# Designing a minibinder against a DUF3284 domain-containing protein: sixteen variants, one position at a time or in pairs

The target is a DUF3284 domain-containing protein from Bacillota.

Target sequence: MKVRQHLQVSAEAFFAEIMTSICADIQKETKKKVRMAILEKGYSYTKRLPKRSTKNAEVIVKVLDCIPNRRYCASFTSQMDITIVSYDIEVMDAGTIAVTYEENYQLKDAYQLKHRFFRDTLLAKDAQKRGIKLLKHIEHCIIKQQKAGAV

Starting minibinder: MSEREELKKAKEEIIRQLEELIEALVEFIEKAEEEGGINEELKKEAEILLERAEFVKEEAESAPVLHPFDEVRPERALEHLKVEVAFLLS

In silico complex, binder last:
């Protein structure tokens, strides 16, 4: 799935919002405060699901690409699936960007079910709606933070 | 309603929907075991979906509610599960 949206925020504000969220998640999972500079291609951390008795109750996050103000790509791997997301940022005008959000989702073989071809069509449509909602929500968070700081 | 409260309610809605799917899957499996004549393959599919739904529910329960894209993976997995469970139960 791939969607492209025009957002009324700067590339720097959008990228900073992504980096802030990732650093907060890393701090929650590792109990270490991390700087945004550590988020380079090849950085990895593990999210452990609390109170699960199974040894496979974790999600491995890997930074696949990180180009300041232009691109972020990461993978999320669990026992059941692999998710790859990317954000590509293009500056359009002063204070306006175009963001291309791409998401690839794949179930591991042990979790695949028969009769999948009808599911793929429905999932593609829902994934596009979700991607647009995500980008608009990130835009909303940035604008709200700017208004709170402007006074 | 604050942004944080909106994100918390969205997370709670994802968990509520997962609980509904889990209940439906448990009922399907229990009926399959009681009747003894239900297709073994459909029971296996329901058990796989149940394992996935329980994993995603725990993931959603542990997710922070700081930024919208922290919830992306649970919401994505829920959309997949809803379609697959609807197909199974049809």
């Amino acid at each position: 799935m791939k969607v492209r949206q025009h957002l009324q925020v700067s590339a720097e504000a959008f990228f900073a919002e992504i980096m802030t969220s990732i650093c907060a998640d890393i701090q929650k999972e590792t109990k270490k405060k991390v700087r945004m500079a550590i988020l380079e291609k090849g950085y990895s951390y593990t999210k452990r699901l609390p109170k699960r008795s199974t040894k496979n109750a974790e999600v491995i996050v890997k930074v696949l690409d990180c180009i300041p103000n232009r691109r972020y790509c990461a993978s999320f791997t669990s026992q059941m699936d692999i998710t790859i997301v990317s954000y590509d940022i293009e500056v359009m005008d002063a204070g306006t960007i175009a963001v291309t959000y791409e998401e690839n989702y794949q179930l591991k073989d042990a979790y695949q079910l028969k009769h999948r071809f009808f599911r793929d069509t429905l999932l593609a449509k829902d994934a596009q709606k979700r991607g647009i909602k995500l980008l608009k929500h990130i835009e909303h968070c940035i604008i709200k933070q700017q208004k709170a700081g402007a006074v | 309603m604050s942004e944080r409260e909106e994100l918390k309610k969205a997370k709670e809605e994802i968990i509520r929907q997962l609980e509904e799917l889990i209940e439906a899957l448990v009922e399907f499996i229990e009926k399959a075991e009681e009747e003894g004549g239900i297709n073994e393959e459909l029971k296996k599919e329901a058990e796989i979906l149940l394992e996935r739904a329980e994993f995603v529910k725990e993931e959603a329960e542990s997710a922070p509610v700081l930024h919208p894209f922290d919830e992306v993976r649970p919401e994505r997995a829920l959309e997949h599960l809803k379609v697959e469970v609807a197909f199974l139960l049809s």

Nothing here has been measured in a lab: the structures are predicted, and each effect is called from how a structure prediction model scores the interface.

## 1. V to Q at position 72

This substitution is predicted to be harmless, with no real change in affinity, so the starting design remains the incumbent. Position 72 is on the binder's third helix, where V72 rests against the target's L134. Q72 keeps that contact and adds a hydrogen bond to the target's R130. Glutamine is polar but still has a carbon chain to lay against leucine, which may be why the swap costs nothing. The extra hydrogen bond brings no predicted gain either.

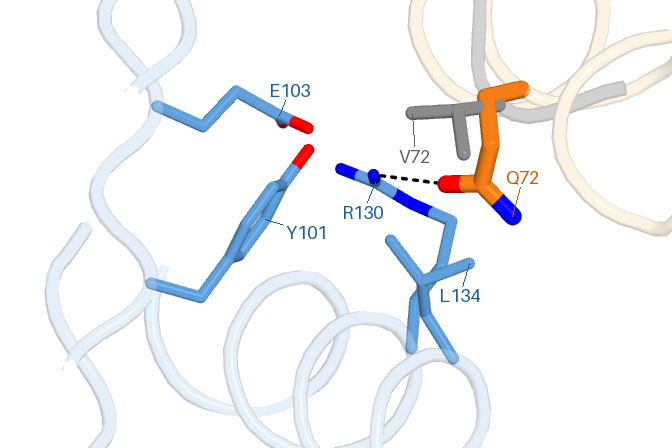
V to Q at position 72, with the old side chain in gray, the new one in orange and the target's Y101, E103, R130 and L134 in blue. Throughout, dashed lines are the polar contacts of just the one model drawn; only those that persist from model to model count as bonds in the text.

## 2. F to M at position 69

Predicted affinity is higher with this variant, and it becomes the incumbent. F69, also on the third helix, sits against the target's I18, S21 and I138. M69 stays on I18 and I138, gives up S21 and reaches Y87. Methionine is as greasy as the site seems to want but more flexible than a phenyl ring, so it may fit better between the two isoleucines. Nearby, the binder's R73 now touches the target's T83 but loses a hydrogen bond to S78, and A77 meets Y105.

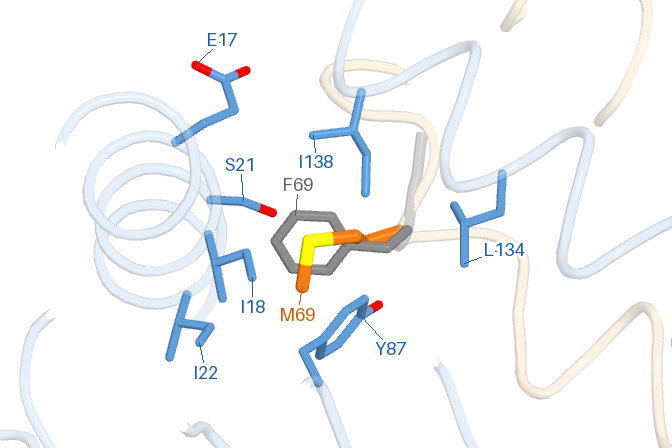
F to M at position 69, shown with the target's E17, I18, S21, I22, Y87, L134 and I138.

## 3. R to K at position 73

The modelled interaction gets weaker, and the incumbent stays. R73 is on the third helix, facing a strand region of the target, where it lies along F76 and T83. K73 forms a salt bridge with the target's D81, yet neither of those two contacts survives. Both side chains are positive, so charge alone does not seem to be enough here; arginine's larger, flatter end group probably covers more of the surface. The binder's M69 also loses its contact with I138.

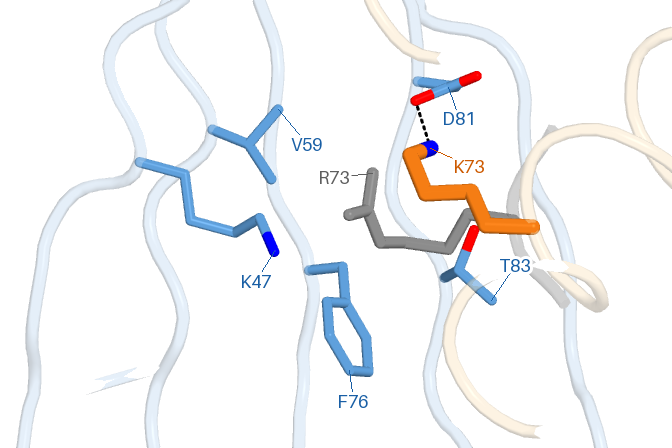
R to K at position 73, shown with the target's K47, V59, F76, D81 and T83.

## 4. R to P at position 73

The same position takes a very different residue, and this one is predicted to be strongly harmful: binding is far weaker than the incumbent's, which is kept. The model gives no trustworthy placement for the variant at the interface, so there are no new contacts to compare with R73's hold on the target's F76 and T83. Proline has no positive charge and no long side chain, and it tends to disrupt a helix when placed inside one. Any of these could contribute to the collapse.

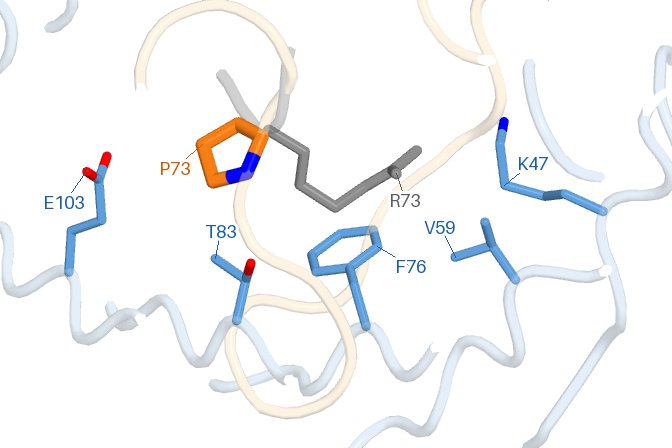
R to P at position 73, with the variant laid onto the earlier design's pose and the target's K47, V59, F76, T83 and E103 drawn.

## 5. E to Q at position 41 with E to Y at position 61

Together, these two substitutions are predicted to diminish binding severely, and the incumbent is unchanged. Both positions are on the binder's second helix. Beforehand, E41 only grazes the target's K114, and E61 has no lasting contact with the target at all. Afterward, the model cannot settle on a reliable pose for the complex. Such modest contacts do not explain so large a loss, and since the two changes arrive together, neither can be singled out.

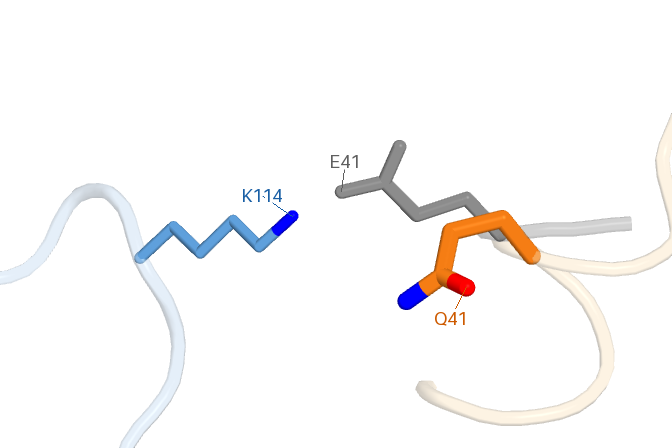
E to Q at position 41, with the variant laid onto the earlier design's pose and the target's K114 drawn.

## 6. E to D at position 3

Predicted affinity holds level, and the incumbent carries on. E3 is near the start of the first helix, hydrogen-bonded to the target's H137 and resting against H137 and C141. D3 is one carbon shorter and finds other partners: a hydrogen bond to H140 and a salt bridge with K144. The negative charge is preserved, and this patch of the target offers more than one polar partner, which may be why the exchange comes out even.

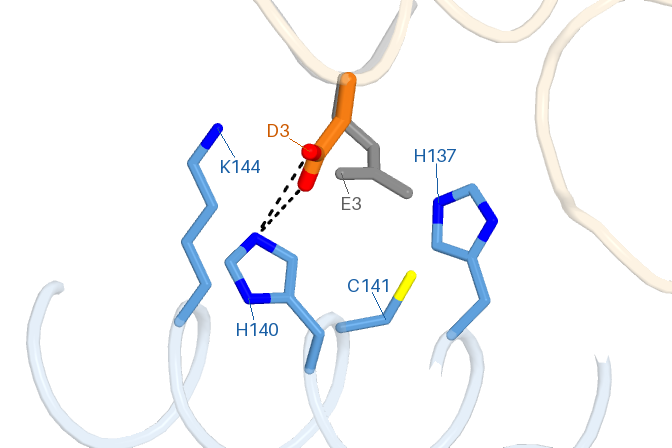
E to D at position 3, shown with the target's H137, H140, C141 and K144.

## 7. E to Q at position 54

Here too the substitution is predicted to be harmless, and the incumbent does not change. E54, on the second helix, makes only slight contact with the target's R52, and Q54 makes no lasting contact with the target. The swap removes a negative charge while keeping almost the same size and shape. With so little at stake beforehand, a neutral result is unsurprising: the glutamate's charge is probably too loosely engaged with R52 to matter much.

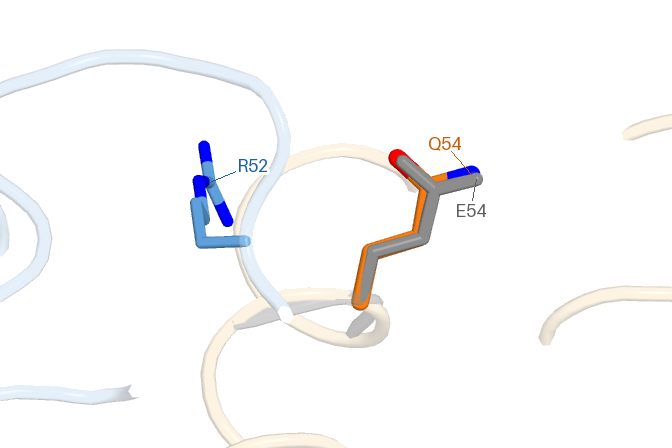
E to Q at position 54, shown with the target's R52.

## 8. E to D at position 3 with R to N at position 52

This pair is predicted to be highly damaging, with binding far below the incumbent's, so the incumbent stays. D3 hydrogen-bonds to the target's H140, as in variant 6, though without the salt bridge to K144. On the second helix, the binder's R52 lies across the target's M80, L107 and Y111, while N52 keeps only M80. The binder's E51 also loses contact with Y111.

Since E to D at position 3 is neutral by itself, suspicion falls on position 52. Asparagine is probably too short to cover what arginine covers, although an effect of the combination cannot be excluded.

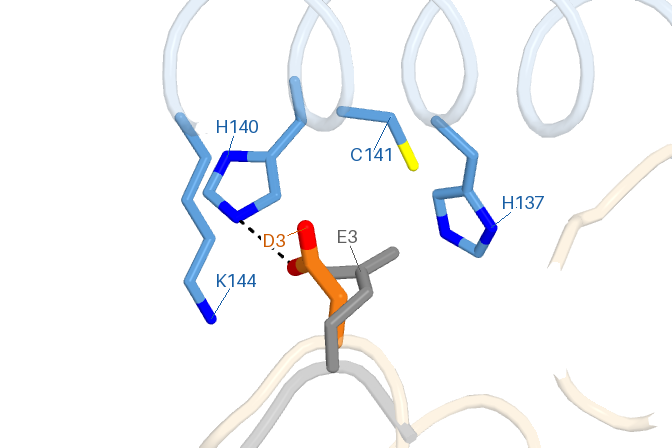
E to D at position 3 in the paired variant, shown with the target's H137, H140, C141 and K144.

## 9. E to Q at position 75

The variant is predicted to boost binding, and it becomes the new incumbent, carrying both M69 and Q75. Position 75 is on the third helix, beside the target's R130, and both the old and the new side chain rest against that arginine. The contacts do not explain the gain. If anything, a negative charge next to an arginine would normally look like the better choice, and the only other listed change is a lost contact between the binder's E58 and the target's R52.

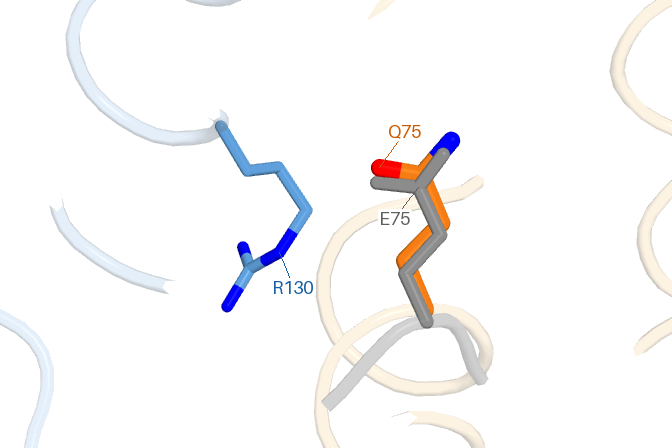
E to Q at position 75, shown with the target's R130.

## 10. P to V at position 68 with Q to E at position 75

Predicted affinity is lower for this pair, and the incumbent is retained. P68 opens the third helix and touches the target's H137 and C141. V68 keeps H137, trades C141 for L134, and remains a small greasy residue. The second substitution undoes the previous step, returning E75 to its place against R130. That reversal could account for some or all of the loss, so the variant does not show whether valine at position 68 is harmful.

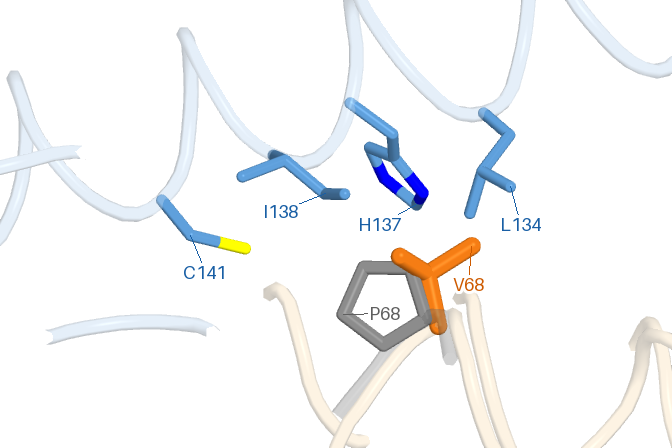
P to V at position 68, shown with the target's L134, H137, I138 and C141.

## 11. F to L at position 55

The modelled interaction weakens, and the incumbent survives. F55 is on the second helix and spreads over the target's L49, A57, V59, S78 and M80. L55 holds on to M80 alone. Leucine is just as greasy but smaller and without an aromatic ring, so it probably leaves much of this surface uncovered. The binder's R76 picks up a hydrogen bond to the target's T83, but that does not make up for the loss in the prediction.

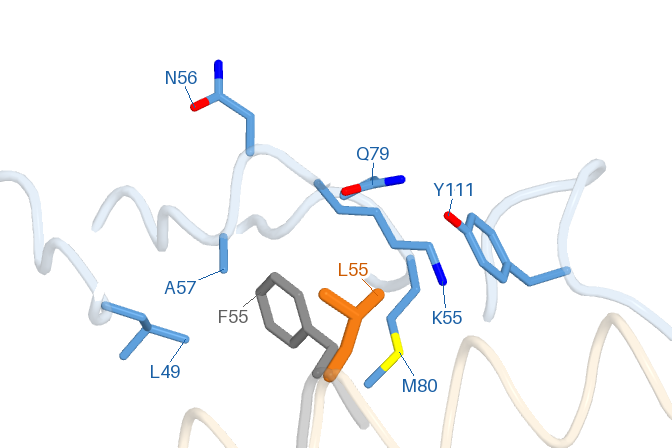
F to L at position 55, shown with the target's L49, K55, N56, A57, Q79, M80 and Y111.

## 12. H to F at position 67 with H to V at position 80

Binding is predicted to improve with these two substitutions, and the variant becomes the incumbent. H67, in the loop before the third helix, hydrogen-bonds to the target's E17 and also touches S21 and I138. F67 loses the hydrogen bond and I138 but stays against E17 and S21 and adds T20. Further along, on the third helix, V80 keeps both of H80's contacts, Y105 and L123.

Both changes replace a polar ring with a greasy side chain, which may suit these partly greasy surroundings. How the gain divides between them is unknown.

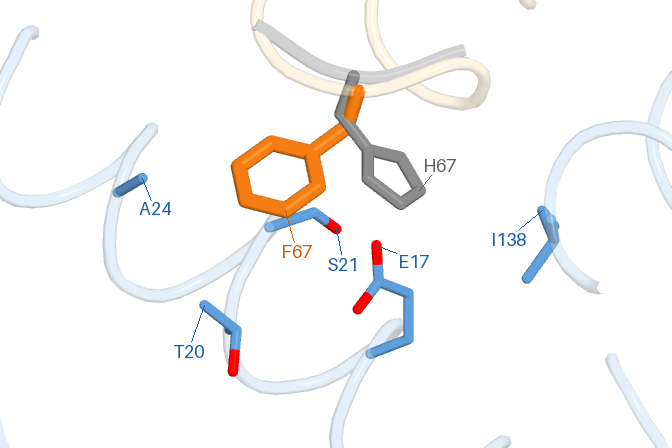
H to F at position 67, shown with the target's E17, T20, S21, A24 and I138.

## 13. E to D at position 84

No meaningful shift in affinity is predicted, and the incumbent holds. E84, toward the end of the third helix, has only light contact with the target's L107 and L113. D84 rests against L113 and forms a salt bridge with R119. A new salt bridge sounds like an advantage, but the prediction gives it no visible credit, possibly because charged pairs at an exposed edge also interact well with water.

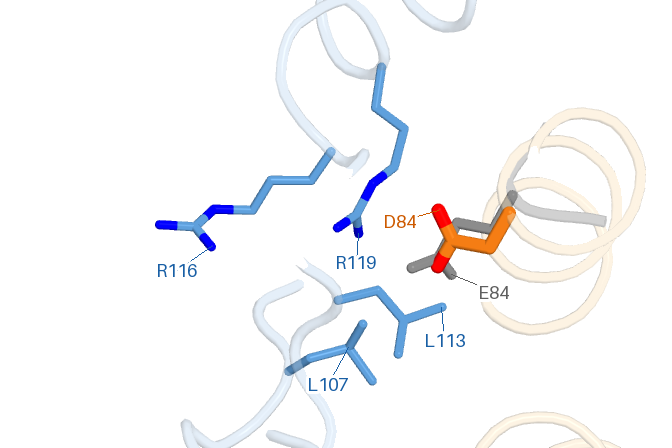
E to D at position 84, shown with the target's L107, L113, R116 and R119.

## 14. E to V at position 58 with S to Q at position 62

This pair leaves predicted binding essentially where it was, so the incumbent stands. Both residues are on the second helix. E58 touches the target's L49; V58 touches L49, P50 and R52. At position 62, the backbone hydrogen bond to the target's K28 persists, and Q62 adds contact with L49 and P50. More contacts, then, but no predicted benefit. The added touches may be too peripheral to count, or the two changes may offset each other.

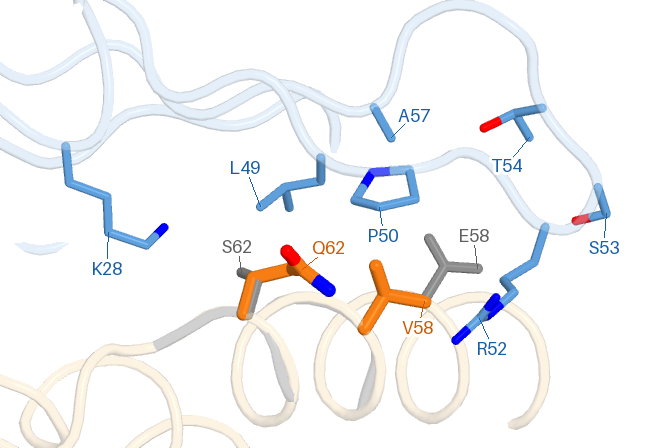
E to V at position 58 and S to Q at position 62, shown with the target's K28, L49, P50, R52, S53, T54 and A57.

## 15. E to M at position 58

Position 58 is again predicted to be tolerant: affinity is unchanged and so is the incumbent. E58's contact with the target's L49 gives way to one between M58 and the target's R52. Elsewhere, the binder's E51 gains a salt bridge with the target's K55. Glutamate and methionine are similar in length but differ in charge, which suggests that the charge at this position carries little weight.

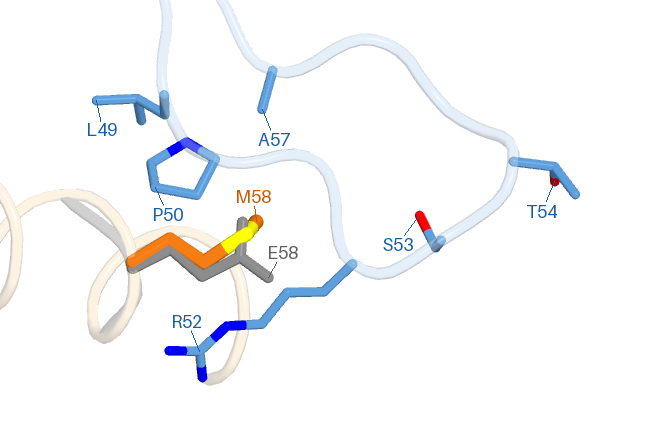
E to M at position 58, shown with the target's L49, P50, R52, S53, T54 and A57.

## 16. R to V at position 76

This substitution, too, is predicted to be neutral, and the incumbent is kept. R76, on the third helix, has a salt bridge with the target's E103 and touches Y105, but it also sits close to R130, another positive charge. V76 still touches E103 and Y105 while losing the salt bridge and the contact with R130. Giving up an attraction and a repulsion at once may roughly cancel out.

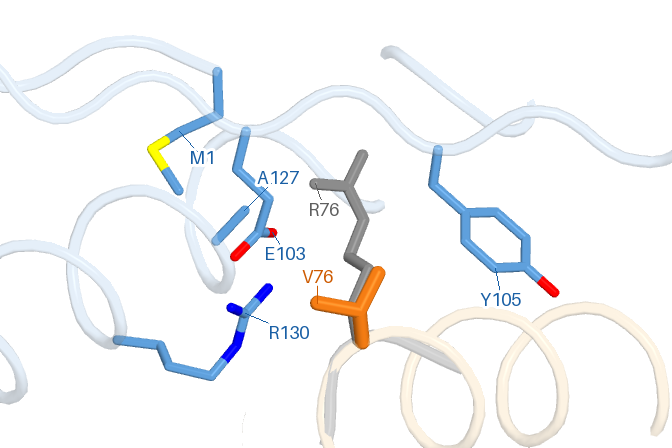
R to V at position 76, shown with the target's M1, E103, Y105, A127 and R130.

## The overall best

The best design is the incumbent from variant 12, carrying M69, Q75, F67 and V80. Its predicted affinity is far higher than the starting design's.

Final minibinder: MSEREELKKAKEEIIRQLEELIEALVEFIEKAEEEGGINEELKKEAEILLERAEFVKEEAESAPVLFPMDEVRPQRALEVLKVEVAFLLS

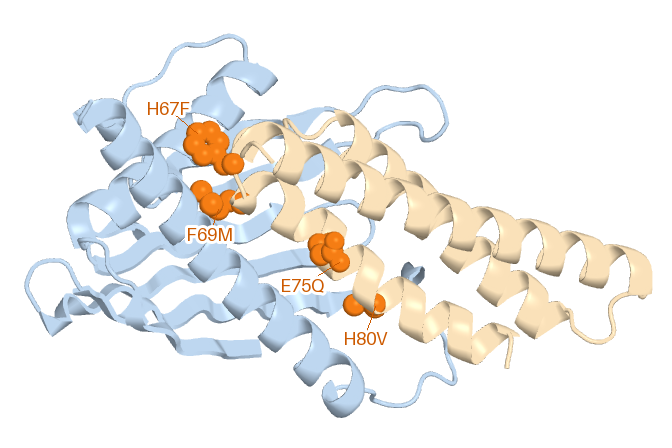
The whole final complex, with the target in pale blue, the binder in pale orange and the side chains that differ from the start as orange spheres.

## What this target wants from a binder

On the second helix, the predictions favor a large aromatic residue at position 55, where F covers a broad patch around the target's L49, V59 and M80 and L does not. They also favor keeping R at position 52, across M80, L107 and Y111, though the evidence there comes from a paired variant.

On the third helix, position 73 wants arginine: lysine keeps the charge but is predicted to be weaker, and proline is far worse. Position 69 favors flexible, greasy M over F, between I18 and I138. Position 75 favors neutral Q over E beside R130, for reasons the contacts leave open. F at position 67 and V at position 80 are favored as a pair.

Positions 3, 54, 58, 72, 76 and 84 tolerate the changes tried, so they are reasonable places to adjust other properties. What to avoid is shortening the side chains at 55 and 73, placing proline at 73, and combining Q41 with Y61. Extra contacts at the rim are no guarantee of a gain: several variants add them without any predicted improvement.